# Reading a minibinder interface on a PadR-family protein

The target is a transcription regulator PadR N-terminal domain-containing protein from a Candidatus Bathyarchaeota archaeon. Its site is mostly helical, mixing nonpolar patches with charged and polar side chains.

Target sequence: MYFNIIKELYKDDLLKIKMMKMSEMEEELVRGVIRNLSRLIILWILRQESRSGYNVLKEMQRLTEQKFHPGIVYPLLYELEDETFISGEWVRKNKRRIKRYTITEKGKELLNRLHRLFEFPMKEILHDFLSNKNS

Starting 73-residue minibinder: GMTEEEYRRHMDELERRLQDVMRKFAAGEIDRKTYIDRASAILASMIIVILGKRPGLTSEDVEAAMAFFLGNQ

Modelled complex:
């Protein structure tokens, strides 16, 4: 049910028109859903390799084609670290210390369970999103 | 994937949670930010349950995803 609605909205400009007419509360809820799904995206990004928080932000923007402020992304990193899905380590890069994040075994186990979630519907959605609509 | 019974069970639970959060917000027991945070996590969980009807996910896998989204409930 919800996937048919999302697929319909995604396929044309209806989502943009709907968001222009949505109440402030509804817009906040949609953004909240995206934020919750962004936690999975961050785990996927860190599954590929360890990265600084800035590089995670850049990858999220590349994969989703949406702008993200550090004030949105860094709290998600802090939450994932507190929940032990990722770990952070301060490392020296040139004359600066940067915090690099690495996915933990707990985080890998979650993604392994959920990879099948993305094999059919999310793979098709991501393929459409990345290949057809934005290319 | 999940059976129809398992799907219904998860959706019923999420619907009850959403109704409870809505009731608390309407009663002034939680503020707007708390309502948005909790309601959006429940909605994200509902998306996962719908996806869980597809082959490849078990009810246990769906529960792990729900715990991930709802962890501060």
């Amino acid at each position: 049910m919800y996937f048919n609605i999302i697929k319909e909205l995604y396929k044309d400009d209806l989502l943009k028109i709907k968001m222009m007419k949505m109440s402030e509360m509804e817009e906040e809820l949609v953004r909240g859903v995206i934020r919750n799904l962004s936690r999975l995206i961050i785990l996927w990004i860190l599954r590929q390799e360890s990265r600084s928080g800035y590089n995670v932000l850049k990858e999220m923007q590349r994969l989703t084609e949406q702008k993200f402020h550090p004030g949105i992304v860094y709290p998600l990193l802090y939450e994932l670290e507190d929940e032990t899905f990722i770990s952070g380590e301060w490392v020296r890069k040139n004359k600066r210390r940067i915090k690099r994040y690495t996915i933990t075994e707990k985080g890998k186990e979650l993604l392994n369970r959920l990879h099948r979630l993305f094999e059919f519907p999310m793979k098709e959605i991501l393929h459409d999103f990345l290949s057809n609509k934005n290319s | 994937g999940m059976t129809e019974e398992e799907y219904r069970r998860h959706m019923d639970e999420l619907e009850r949670r959403l109704q409870d959060v809505m009731r608390k917000f309407a009663a002034g027991e939680i503020d707007r930010k708390t309502y948005i945070d909790r309601a959006s996590a429940i909605l994200a969980s509902m998306i996962i349950v719908i996806l869980g009807k597809r082959p490849g996910l078990t009810s246990e896998d769906v529960e792990a995803a729900m715990a991930f989204f709802l962890g501060n409930q």

All structures and binding outcomes here are computed predictions, with no measurements behind them. Each step makes substitutions in the incumbent, the best design so far, and is compared with it. Helix numbers refer to the binder.

## Helix 3 and the middle of helix 2

Problem 1. What does A65W do in helix 3?

Solution. Predicted binding is about the same, so the incumbent stays. Tryptophan keeps alanine's contact with target L114 and adds R113, but the pose shifts and binder F68 and F69 lose contacts, perhaps cancelling the gain.

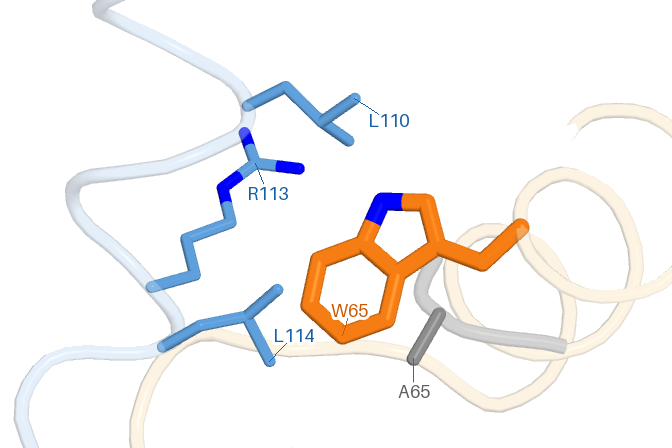
A65W beside target L110, R113 and L114, with the old side chain gray, the new one orange and target residues blue. The close-ups each come from a single predicted structure, whose polar contacts are dashed; the text counts only contacts that most of the models share.

Problem 2. How do Q19K and M22E in helix 1 fare with I47T in helix 2?

Solution. The modelled interface improves, and all three carry forward. Binder positions 19 and 22 have no stable target contact before or after, and threonine, like isoleucine, only grazes target V33. The contacts leave the gain unexplained.

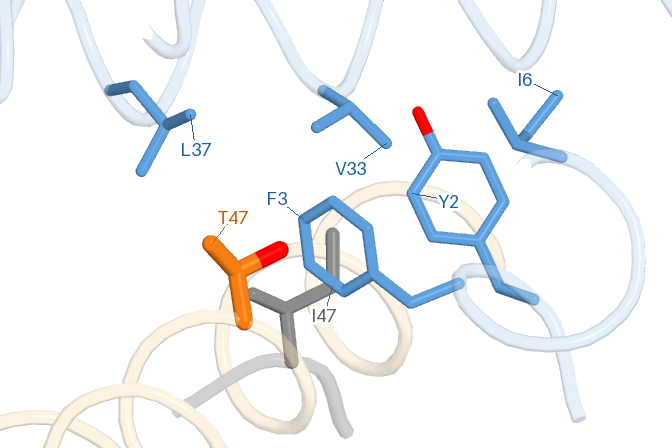
I47T near target I6, V33 and L37.

Problem 3. What follows from E15Q, I36L and F69Y, in helices 1, 2 and 3 respectively?

Solution. This design is predicted to bind far worse and is dropped. Binder position 15 stays out of contact, position 36 adds target M25 to E28 and L29, and position 69 adds target L37 to N36. Tyrosine's hydroxyl may suit nonpolar surroundings poorly, but no substitution is isolated.

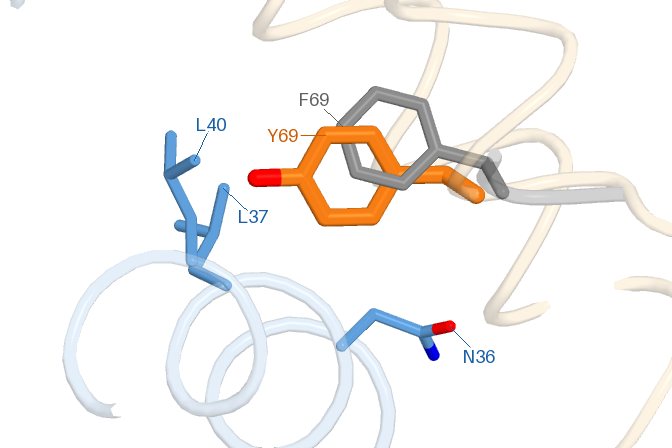
F69Y beside target N36, L37 and L40.

Problem 4. How does I48L in helix 2 compare?

Solution. The modelled interface deteriorates, so isoleucine stays. Leucine keeps target L117 and adds L40, but the pose shifts: binder D37 gains a salt bridge to target R35, while binder G56 loses its backbone hydrogen bond to target R116. Since these side chains are isomers, shape probably matters.

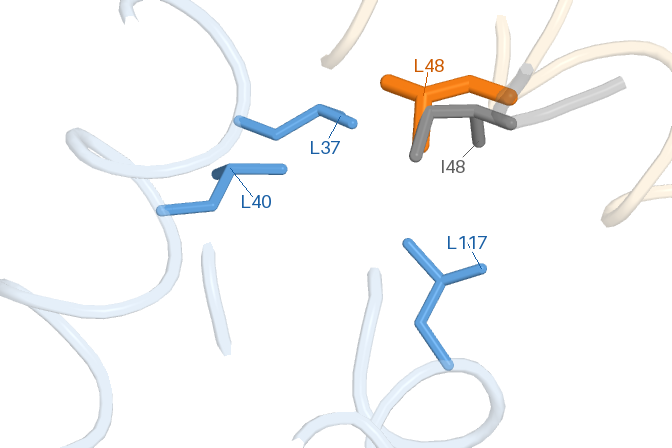
I48L among target L37, L40 and L117.

Problem 5. What happens with A39G and R54M in helix 2, plus F69T in helix 3?

Solution. Predicted binding is worse, and none is kept. Binder position 39 still skims target L29, and methionine adds target I125 to arginine's F120 contact. Threonine trades target N36 for L37 and L40. The pose moves, separating binder I48 from target L117. Removing the aromatic ring or placing flexible glycine in a helix could contribute.

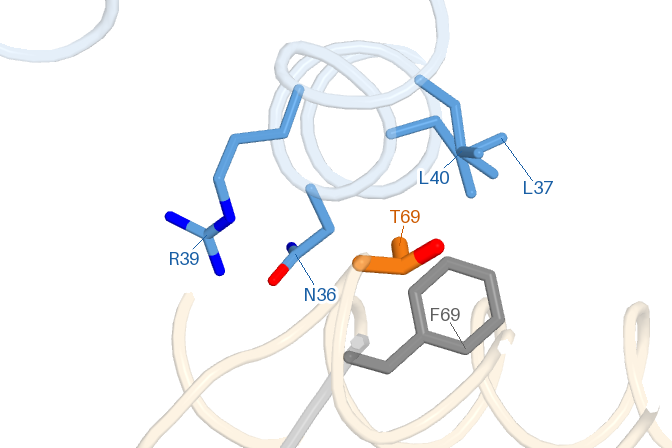
F69T with target N36, L37, R39 and L40.

Problem 6. What about R32E and A41K in helix 2, with F69L in helix 3?

Solution. The modelled interface deteriorates sharply, and the incumbent stands. Binder position 32 still meets target M25 but loses its salt bridge to E28, which glutamate may repel. Position 41 still brushes target N36, while position 69 moves from N36 to target L40 in a shifted pose. Their separate effects are unknown.

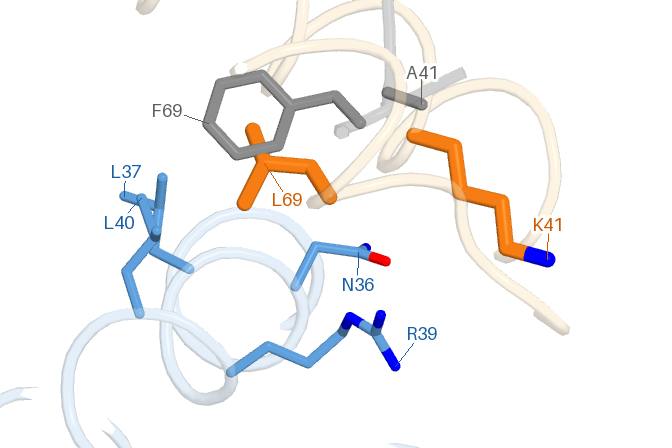
F69L and A41K near target N36, R39 and L40.

Problem 7. How does helix 2 respond to A39Y, M46Y and I48Y?

Solution. The variant is predicted to bind worse and is discarded. Binder Y39 meets target L29 and L130, where alanine hardly reached L29, and position 46 remains out of contact. Binder Y48 retains target L117 and hydrogen-bonds to the L114 backbone. The added contacts do not explain the loss, though three large rings may be hard to accommodate.

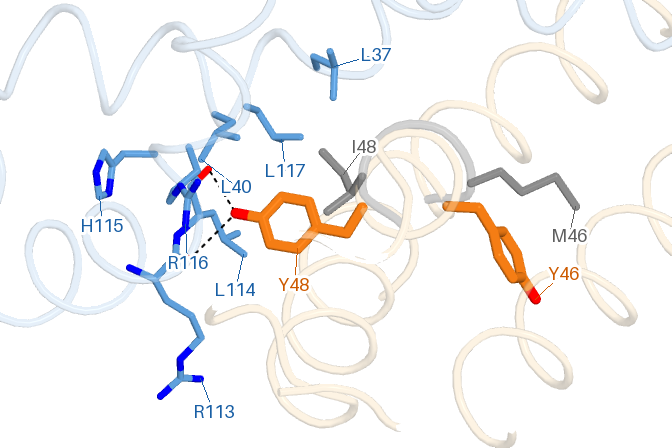
I48Y and M46Y with target L40, L114 and L117.

## The end of helix 2 and the interface margins

Problem 8. What comes of M11E in helix 1 and P55I at the end of helix 2?

Solution. The pair is predicted to bind better, giving a new incumbent. Neither residue at binder position 11 engages the target steadily, nor does the proline. Isoleucine, however, lies against target R116, L117 and F120. This largely nonpolar contact plausibly outweighs those lost by binder L51 and R54, although M11E may also contribute.

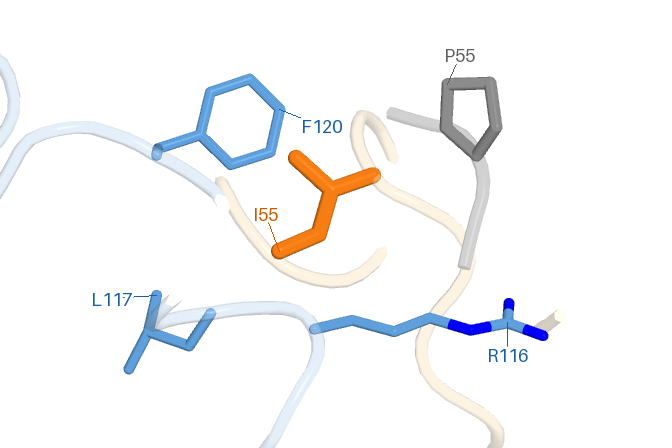
P55I beside target R116, L117 and F120.

Problem 9. What is the effect of A26E in helix 1?

Solution. The modelled interface holds level, and alanine stays. Neither side chain has a lasting target contact, so the new charge apparently finds no partner.

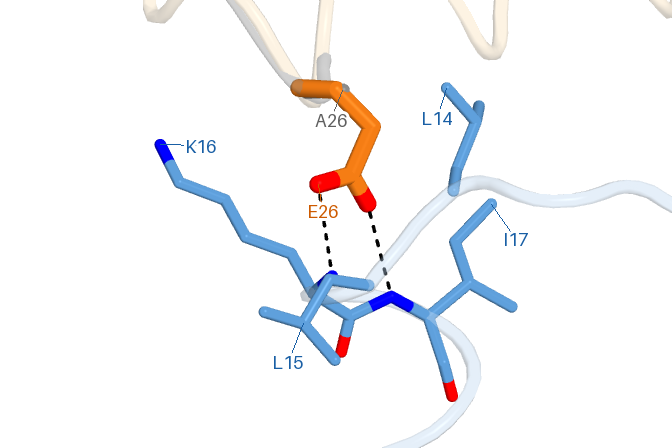
A26E near target L14, L15, K16 and I17, with the old binder overlaid on the new pose.

Problem 10. What is the effect of S45A in helix 2?

Solution. The modelled interface improves, and the substitution is kept. Neither residue contacts the target steadily, but binder S40 gains a hydrogen bond to target N36 and binder L51 regains target I125. Alanine favors helices more than serine does, so it may help indirectly.

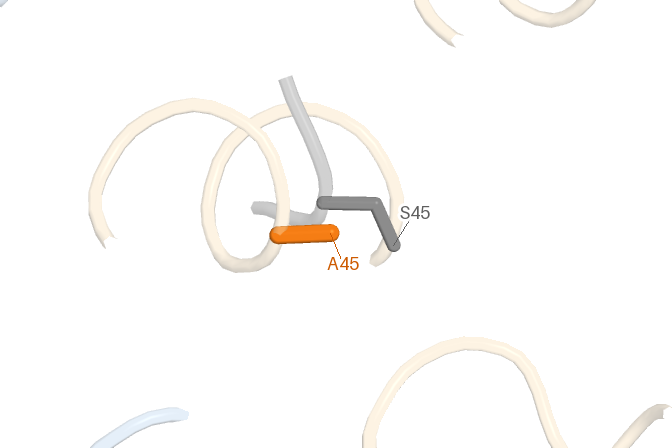
S45A, with no target residue near enough to draw.

## Along helices 2 and 3

Problem 11. How do L43I in helix 2 and A64E in helix 3 fare?

Solution. Predicted binding worsens, so neither is adopted. Binder position 43 exchanges target F129 for I6 and V33. Glutamate rests against target L110 and R113, which alanine only skimmed. A charge beside leucine may be costly despite the nearby arginine.

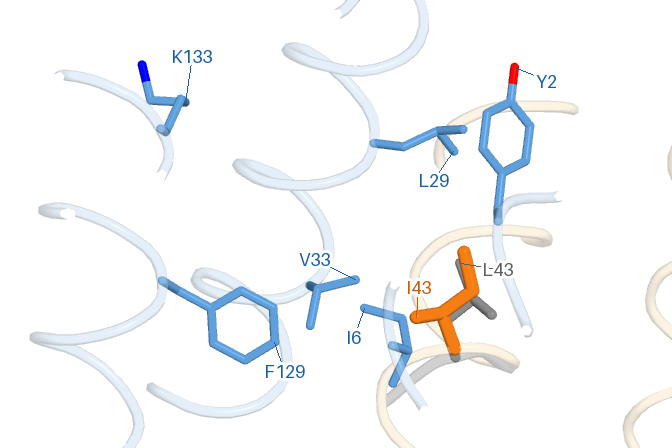
L43I among target I6, V33 and F129.

Problem 12. What does A41G do in helix 2?

Solution. Little changes in predicted binding, and the incumbent remains. Both residues scarcely reach target N36, suggesting that the methyl group adds little.

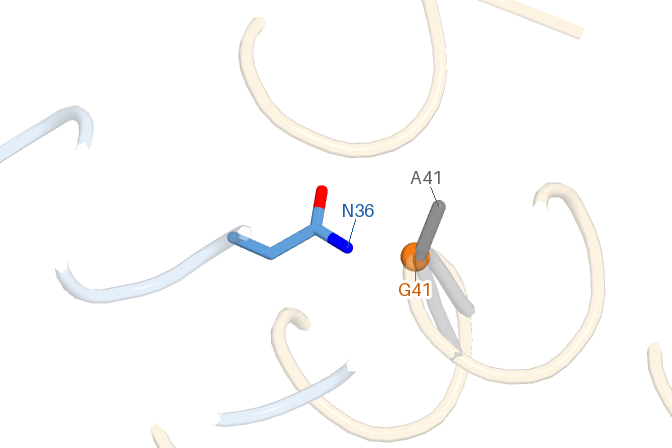
A41G beside target N36.

Problem 13. What follows from F25W in helix 1 with R54M in helix 2?

Solution. The modelled interface is comparable, and neither is retained. Either ring meets target M25. Methionine gives up arginine's salt bridge to target D128 for nonpolar contacts with target F3 and I5, possibly an even trade.

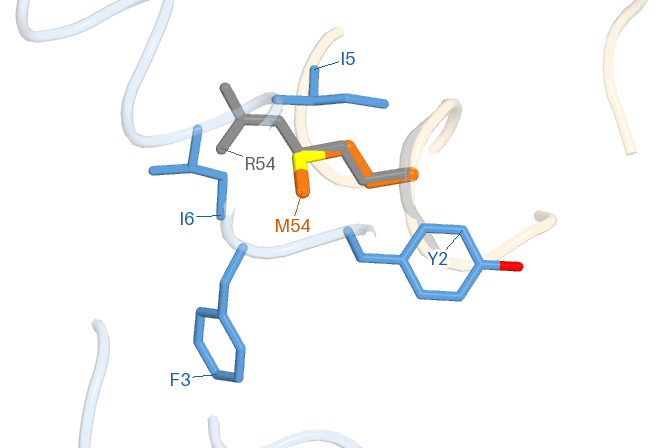
R54M near target F3 and I5, with the old binder overlaid on the new pose.

Problem 14. What happens with L51K and R54Q in helix 2, plus F68L in helix 3?

Solution. This design is predicted to bind much worse and is set aside. Lysine keeps target L117 but loses I125, and glutamine forfeits the bridge to target D128. Leucine preserves most of phenylalanine's contacts but misses target L80. Charge on a nonpolar patch and an underfilled pocket are both plausible causes.

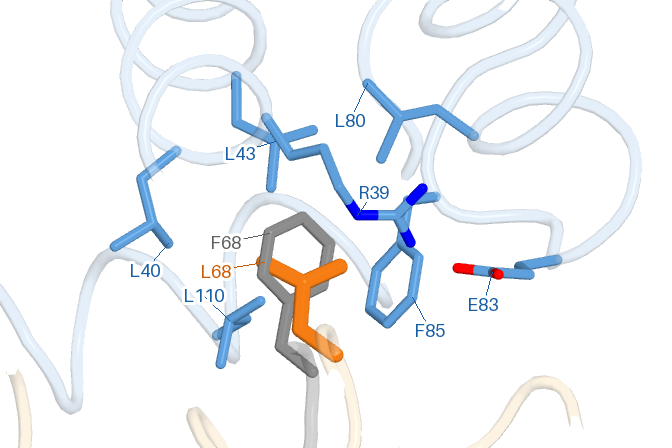
F68L among target R39, L40, L43, L80, F85 and L110.

Problem 15. What about A41H and L43W in helix 2, with D61Q in helix 3?

Solution. The modelled interface deteriorates greatly, leaving the incumbent in place. Histidine gains a hydrogen bond to target N36, while tryptophan meets target F3 instead of F129. Glutamine replaces the salt bridge to target R113 with a hydrogen bond to its backbone, and binder F68 loses its backbone hydrogen bond to target R39. Lost charge pairing or added bulk may be responsible.

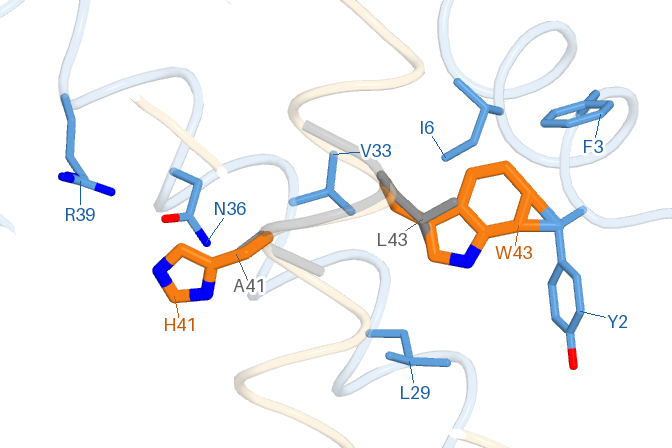
L43W and A41H near target F3, V33 and N36.

Problem 16. How do A39E and I55T in helix 2 compare?

Solution. Predicted binding is roughly unchanged, and neither carries forward. Glutamate touches target L29 more fully than alanine. Threonine still meets target R116 but loses the backbone hydrogen bond there, along with target L117 and F120. Either gains offset losses, or position 55 does not require isoleucine.

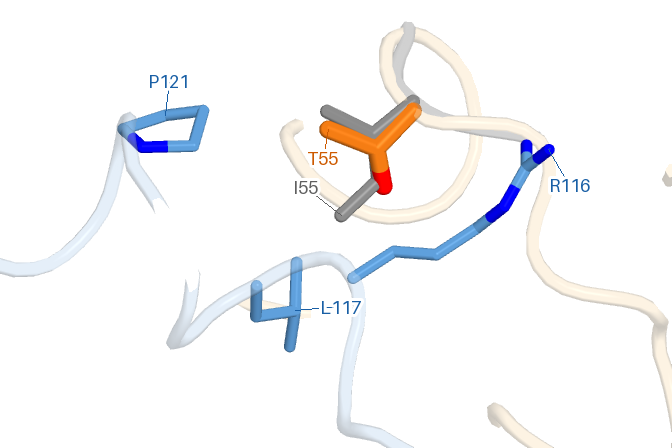
I55T near target R116, L117 and P121, with the old binder overlaid on the new pose.

Problem 17. What does L43I in helix 2 do alone?

Solution. The modelled interface is about as good, so leucine stays. Isoleucine keeps target F129 and adds V33. This suggests that the loss in step 11 comes from A64E, alone or in combination.

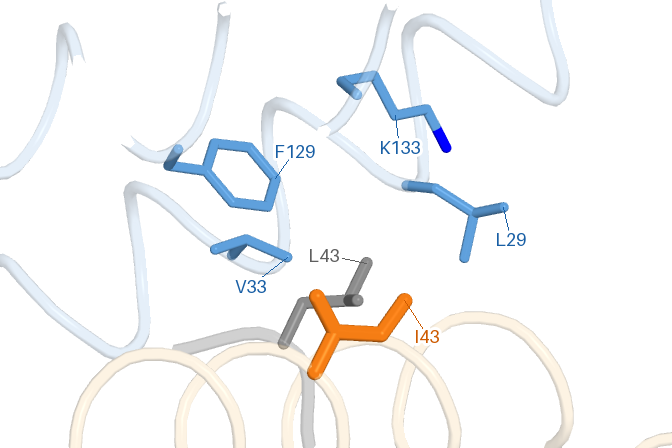
L43I beside target L29, V33, F129 and K133.

## What the target asks of a binder

The best design comes from step 10 and is predicted to bind far better than the start, with a confidently modelled interface. It carries M11E, Q19K, M22E, S45A, I47T and P55I.

Final sequence: GMTEEEYRRHEDELERRLKDVERKFAAGEIDRKTYIDRASAILAAMTIVILGKRIGLTSEDVEAAMAFFLGNQ

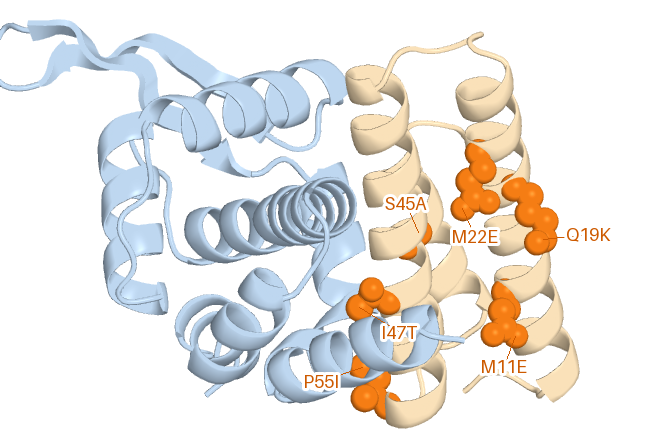
The final complex, with the target pale blue, the binder pale orange and side chains that differ from the start as orange spheres.

The predictions favor a broad nonpolar face. Binder F68 fills the pocket formed by target R39, L40, L43, L80, F85 and L110, while binder F69 covers target N36, L37 and L40. Every variant replacing either phenylalanine fares worse, though always alongside other substitutions. Aliphatic binder I48, L51 and I55 cover the target patch around L117, F120 and I125, with isoleucine preferred over leucine at 48. Binder F25, Y35 and I36 gather around target M25, and binder position 43 accepts leucine or isoleucine.

Around this face, the favored design pairs binder R32 with target E28, binder D61 with target R113, and binder S40 with target N36, while the bridge from binder R54 appears replaceable. Alanine is preferred over serine at binder position 45. The combined substitutions tentatively argue against removing the charge pairs at 32 and 61, adding charge at 51 or 64, or loading helix 2 with bulky rings.